Side-chain changes in a nanobody designed against a wheat protein

The target is the pectinesterase inhibitor domain-containing protein of Triticum aestivum.

Target sequence: MQQGHINLSPSHKEETTAYAILVLSAAVESTRTTSHTLTYQLQKNASISVQERAFYGACLTDYVAALNSLYHTLVVMLPNCFFQGINDDYLSALASVNSCRDRFIGPAMYMSPVYPLVLADRNKALLAYSLGKLLL

Starting nanobody, numbered sequentially along the chain: QVQLVESGGGLVQAGGSLRLSCAASGFTISGLIVAWYRQAPGKEREWVAAIRGRGDSTKYADSVKGRFTISRDNAKNTVYLQMNSLKPEDTAVYYCYVPSDERYWGQGTQVTVSA

The two are predicted to dock like this:
Amino acid sequence: MQQGHINLSPSHKEETTAYAILVLSAAVESTRTTSHTLTYQLQKNASISVQERAFYGACLTDYVAALNSLYHTLVVMLPNCFFQGINDDYLSALASVNSCRDRFIGPAMYMSPVYPLVLADRNKALLAYSLGKLLL
Amino acid sequence: QVQLVESGGGLVQAGGSLRLSCAASGFTISGLIVAWYRQAPGKEREWVAAIRGRGDSTKYADSVKGRFTISRDNAKNTVYLQMNSLKPEDTAVYYCYVPSDERYWGQGTQVTVSA
Repeated sequence: MQQGHINLSPSHKEETTAYAILVLSAAVESTRTTSHTLTYQLQKNASISVQERAFYGACLTDYVAALNSLYHTLVVMLPNCFFQGINDDYLSALASVNSCRDRFIGPAMYMSPVYPLVLADRNKALLAYSLGKLLL
Repeated sequence: QVQLVESGGGLVQAGGSLRLSCAASGFTISGLIVAWYRQAPGKEREWVAAIRGRGDSTKYADSVKGRFTISRDNAKNTVYLQMNSLKPEDTAVYYCYVPSDERYWGQGTQVTVSA
């Protein structure tokens, strides 16, 4: 894993932290948007089945936990240079997004407009985790 | 509907102690990370402490480490900040914060430490 050096920078960790914040911000924004989509489906879409309503609700709970973990790293850990422990945040967020992903079975994997969003969020969180590991 | 309510602030002499509470209603804070921030007059809000939902993983700002202890009671849906050996520079409004999509903040509780 190569990191670029910026001319005149005194610290590799400072540059890596800036990139980690950028990538994490993108993961947070994507995850937040999906959370709003889940809320919209539950509140406004009369066409979802009883089964879809149940697992969309469970997914929203998963996404609250995921966002809490990612926001903690974004707002608390990285700005204060608290690098020990950020893996717990990323892994907790990934576990929560994966829990939501795993609720989609059978036709829901093809029919739900939410499933591709969950897959994309997982990939962005995984990328953020990979970059965050460089700070440890 | 969703609220964080801080309490336990007050006036105390330097060297004294206070215990702040952050009670959540309208949602469950079990399993969620909760942080304390404070804001002194004319200054920006600064981070003080955080606790993870899965046990005893805690972090503190250097200025309070060793004097403040954050803890949680999930049965009461409440997080605490035990503040010992208080100094006048700890004077601030203390806020509870749950990192989330809505960025839930409490209304704050005043802590005043007299010399």

All structures and outcomes here are computational predictions, and none is a laboratory measurement.

The first design, I33N+R52H, is predicted to leave binding about the same. In CDR1, N33 keeps isoleucine's backbone hydrogen bond to target N68 and its packing on N68 and H72, and adds another hydrogen bond to N68. In CDR2, H52 replaces arginine's salt bridge to target D89 with a hydrogen bond and loses the bond to the G85 backbone. Gain and loss may cancel, and the starting nanobody remains the incumbent.

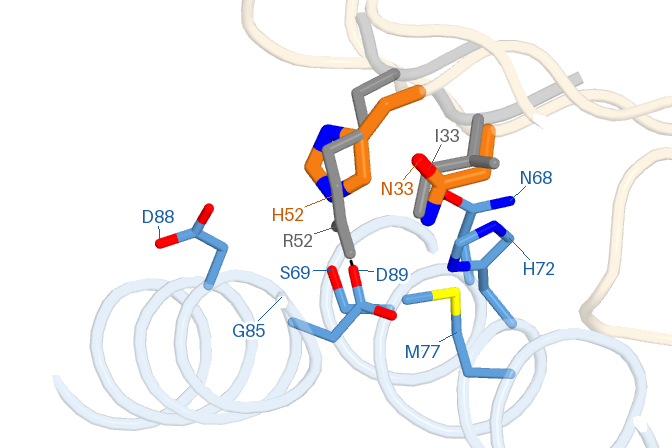
I33N+R52H near target N68, H72 and D89, with old side chains gray, new ones orange and target residues blue. Only one of the repeated predictions is pictured each time, with dashes for its possible hydrogen bonds; the description keeps to bonds found in a majority of the models.

D101V, in CDR3, is expected to hurt. Aspartate packs on target R32 and hydrogen-bonds to H36, whereas valine lies against V64 and L67. Hydrophobic packing seems a poor substitute for an acid beside these two polar residues.

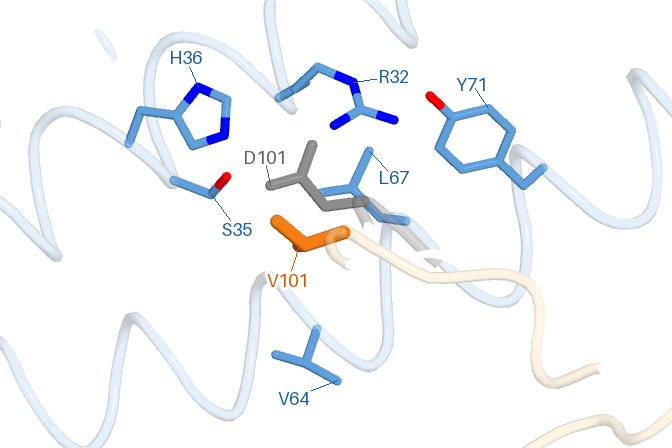
D101V with target R32, H36, V64 and L67.

The CDR2 pair R52Y+K59V is far inferior by the score. No reliable pose emerges, so the new contacts are unknown. K59 only grazes target Q84 in the incumbent, which makes the loss of arginine's charge opposite D89 the likelier cause.

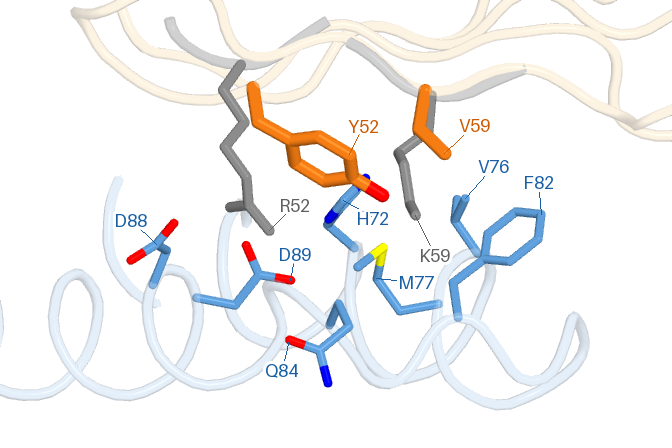
R52Y+K59V laid onto the earlier pose, near target Q84 and D89.

L32F+R52Y is also predicted to impair binding severely, and the nanobody cannot be placed with confidence. The changes remove a CDR1 leucine that rests on target N68 and, again, the arginine paired with D89. Suspicion falls on the shared tyrosine, although neither design isolates it.

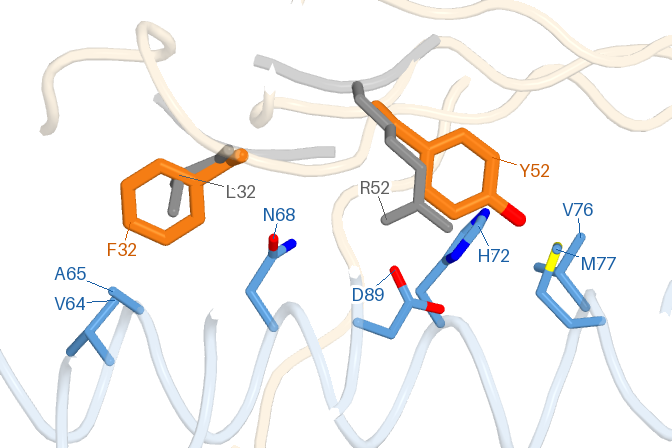
L32F+R52Y laid onto the earlier pose, near target N68 and D89.

S100A+R103E, in CDR3, is predicted to improve binding and becomes the incumbent. Alanine, like serine, makes only glancing contact. R103 merely brushes target V75, but E103 forms a salt bridge with target R32 and packs on Y71. The charge reversal plausibly suits this basic spot, though the effects of the two changes cannot be separated. Binder W47, A50 and K59 also gain packing on target N80, V76 and M77, respectively.

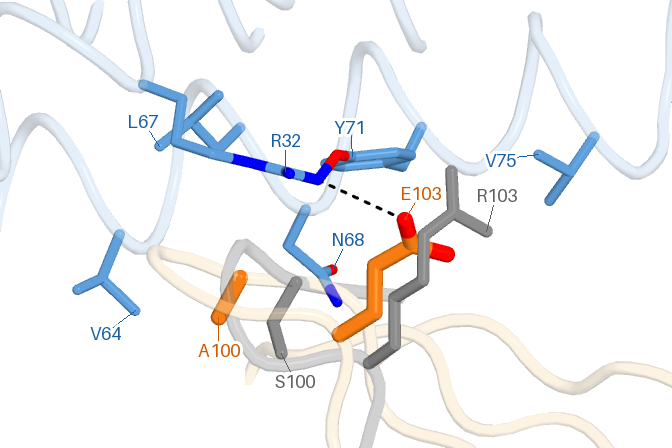
S100A+R103E with target R32, Y71 and V75.

By the score, L32F+D56G is inferior to this incumbent. F32 extends leucine's packing from target N68 to V64, while CDR2 position 56 has no persistent contact before or after. The contacts do not explain the decline, though glycine might loosen the loop.

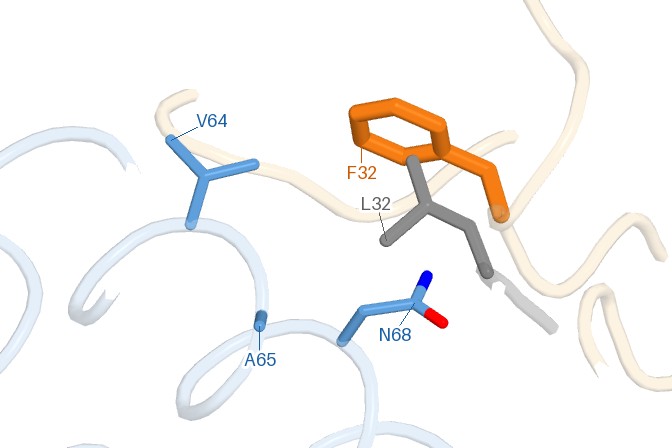
L32F with target V64, A65 and N68.

L32Y+V98P is expected to hurt considerably. Y32 reaches target V64 and A65 as well as N68, and in CDR3, P98 packs on N68, which valine only skims. However, binder D101 loses its backbone hydrogen bond to target H36, and binder I33 its packing on N68. Either the larger ring or the rigid proline may displace these neighbours.

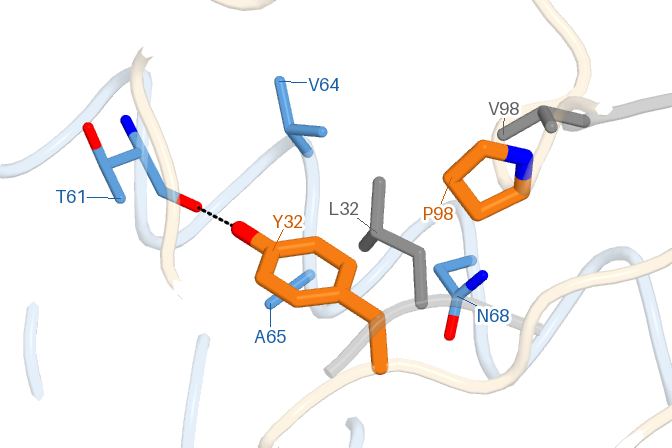
L32Y+V98P with target V64, A65 and N68.

I29F+A50V is superior by the score and is carried forward. CDR1 position 29 has no steady target contact with either side chain. In CDR2, alanine packs on target V76, while valine touches V76 and H72 only lightly. Binder Y37 gains a hydrogen bond to the backbone of target V75, and binder Y97 packs on V75, although binder E103 loses its salt bridge. The benefit may therefore come indirectly, from how the nanobody sits.

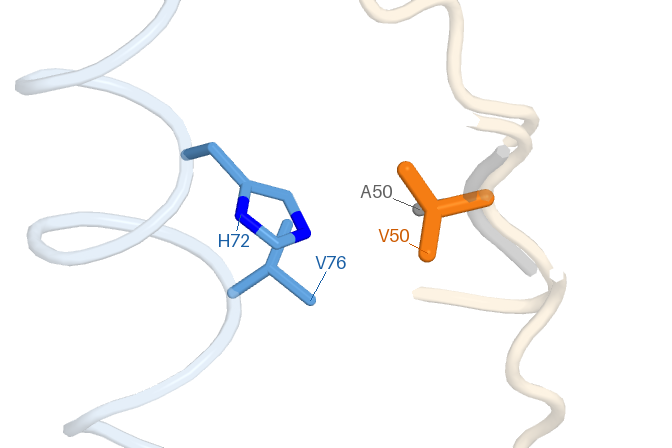
A50V with target H72 and V76.

Shortening a CDR3 acid with E102D is predicted to impair binding. Glutamate hydrogen-bonds to target H36, whereas aspartate makes only faint contact with R32, and binder L32 comes off target V64. With the charge unchanged, reach appears to be what matters.

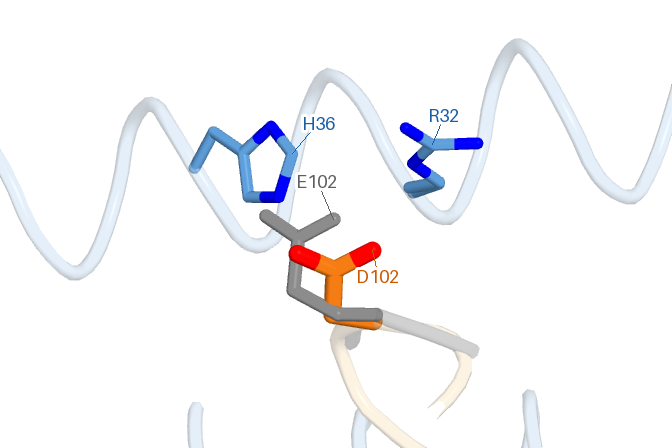
E102D with target R32 and H36.

L32P, in CDR1, is expected to hurt badly. Leucine packs on target V64 and N68 in the incumbent, but proline scarcely meets N68 and misses V64. It probably covers too little of the helix, and may also distort the loop.

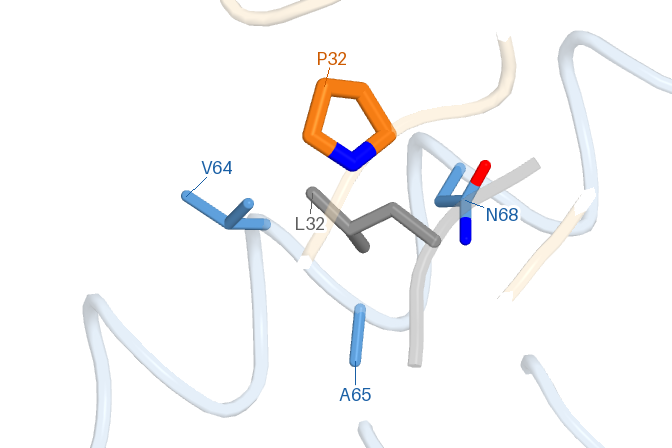
L32P with target V64, A65 and N68.

For R52H+P99V, the prediction is greatly impaired binding. No dependable pose is found. In the incumbent, R52 pairs with target D89, and P99 in CDR3 packs on target Y71 while its backbone hydrogen-bonds to N68. Since H52 was tolerated alongside I33N, the lost proline is the stronger suspect.

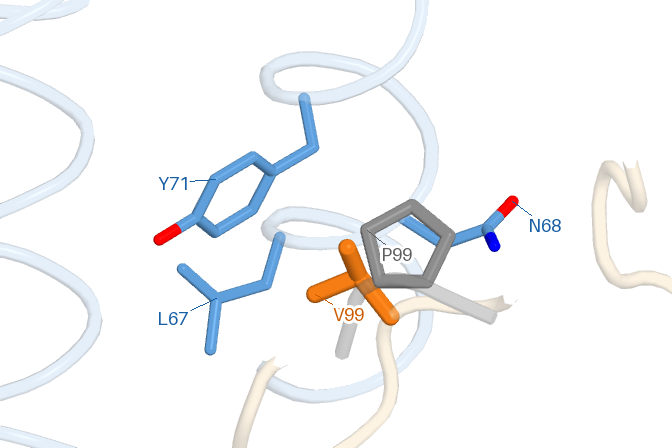
P99V with target L67, N68 and Y71.

F27T+P99I ranks far inferior by the score, again with an uncertain pose. It removes both a CDR1 ring that packs on target V64 and the proline against Y71. Isoleucine is hydrophobic but cannot constrain the backbone as proline does, which may matter for the bond to target N68.

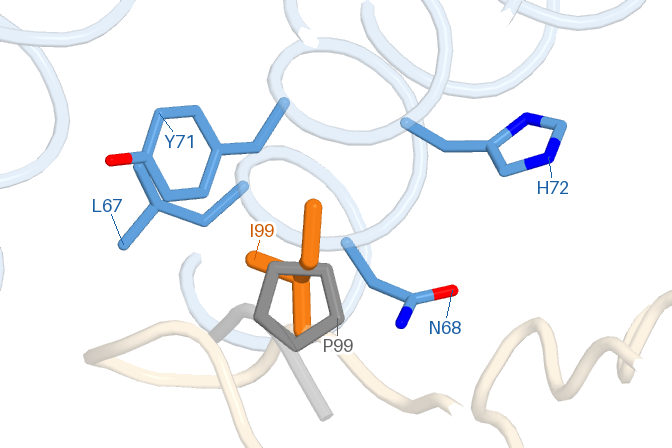
P99I with target N68, Y71 and H72.

R52Y+E103T is predicted to impair binding sharply, and the complex has no well-defined arrangement. The changes remove the salt bridge to target D89 and the glutamate lying on target Y71. Tyrosine at 52 has now accompanied a steep decline with three different partners, suggesting that its bulky, neutral ring fits poorly.

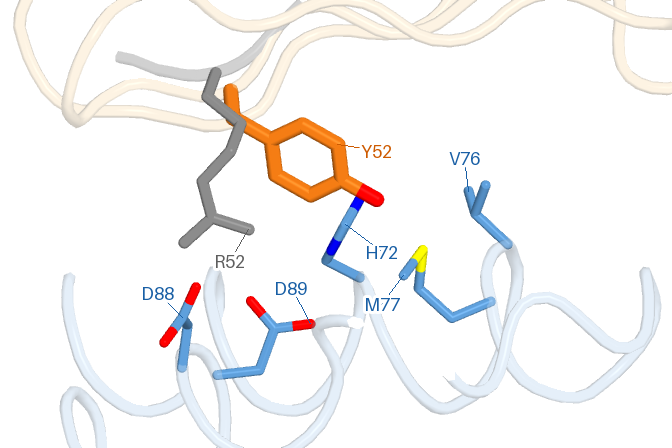
R52Y laid onto the earlier pose, near target H72 and D89.

D101L is expected to hurt greatly. Leucine retains packing on target V64 and adds L60, but the backbone hydrogen bond to H36 disappears. Binder L32 also loses target V64, and binder Y37 its bond to target V75. As with valine, a hydrophobic side chain seems to draw this position away from H36.

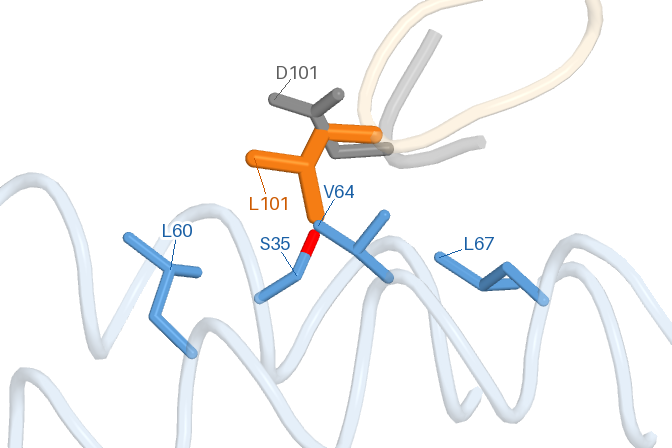
D101L with target L60, V64 and L67.

The score places P99Q+E103K far inferior to the incumbent. No credible pose results. Both replaced CDR3 residues pack on target Y71 in the incumbent. Glutamine gives up proline's rigidity and lysine restores a positive charge near target R32, so either could be responsible.

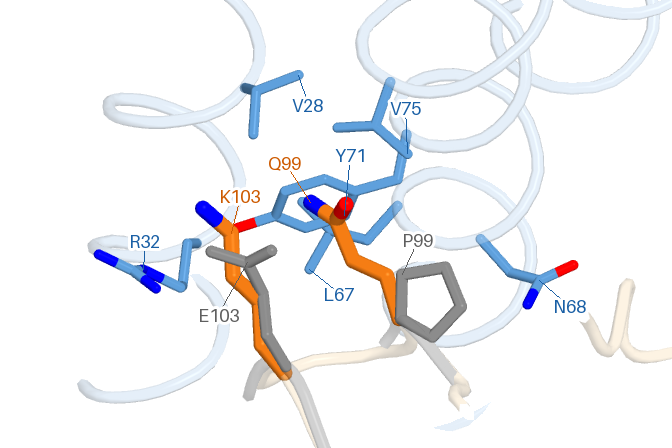
P99Q+E103K laid onto the earlier pose, near target R32, N68 and Y71.

I33F, in CDR1, is expected to help and becomes the incumbent. Phenylalanine keeps isoleucine's backbone bond to target N68 and its packing on H72, and adds packing on N68 and Y71. The broad ring appears to cover this helix face more fully. Binder V50 and A100 now pack on target V76 and V64, respectively, and binder E103 regains its salt bridge to R32, while binder Y97 leaves V75.

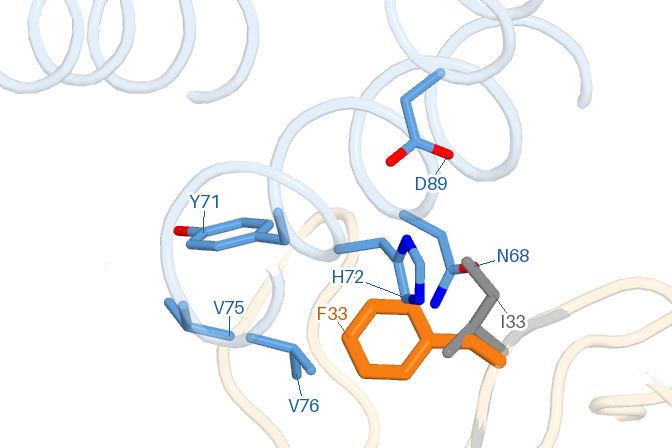
I33F with target N68, Y71 and H72.

With L32F+V50A, predicted binding is essentially unchanged, and the incumbent stays. F32 adds target A65 to leucine's contacts with V64 and N68, and A50 packs on V76 as valine does. Binder F33 also reaches target V75 and V76, yet the extra contacts bring no net advantage.

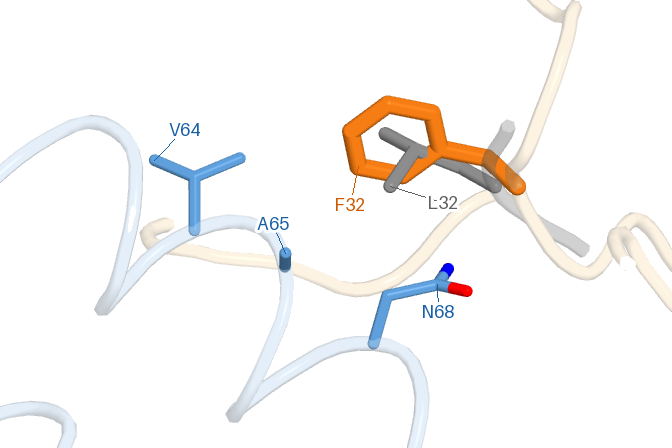
L32F with target V64, A65 and N68.

The best design overall carries I29F+I33F+A50V+S100A+R103E. It is far superior to the start by the score, and its interface is predicted with confidence.

Final nanobody: QVQLVESGGGLVQAGGSLRLSCAASGFTFSGLFVAWYRQAPGKEREWVAVIRGRGDSTKYADSVKGRFTISRDNAKNTVYLQMNSLKPEDTAVYYCYVPADEEYWGQGTQVTVSA

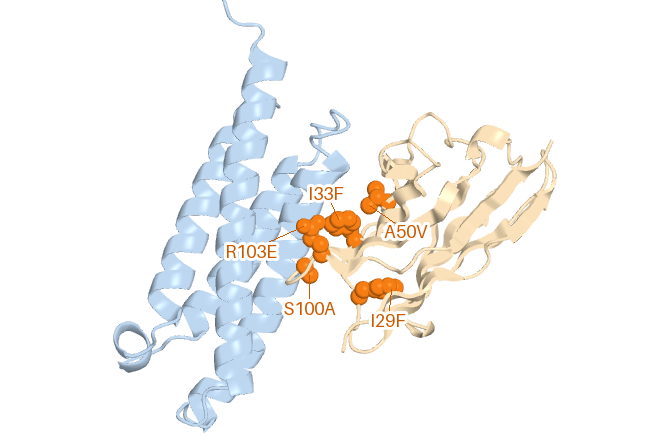
The final complex, with the target pale blue, the binder pale orange and side chains that differ from the start as orange spheres.

The predictions favor a binder that packs along the target helix from V64 to V76, with polar contacts on either side. At the centre they favor phenylalanine at binder position 33 and proline at 99, both hydrogen-bonding to target N68 through their backbones and packing on Y71. Leucine suits position 32, where phenylalanine offers no evident gain. Binder W47, V50 and K59 cover target V76, M77, N80 and F82, and Y37 bonds to the V75 backbone. Facing target R32 and H36, acids are preferred: aspartate at 101, the longer glutamate at 102 and glutamate at 103. Opposite target D89, arginine is the best-supported choice at 52.

Changes to avoid on their own evidence are proline at 32, valine or leucine at 101, and a shorter acid at 102. Tyrosine at 52, replacements of P99 or E103, and L32Y+V98P are also disfavored, though these appear only in combinations.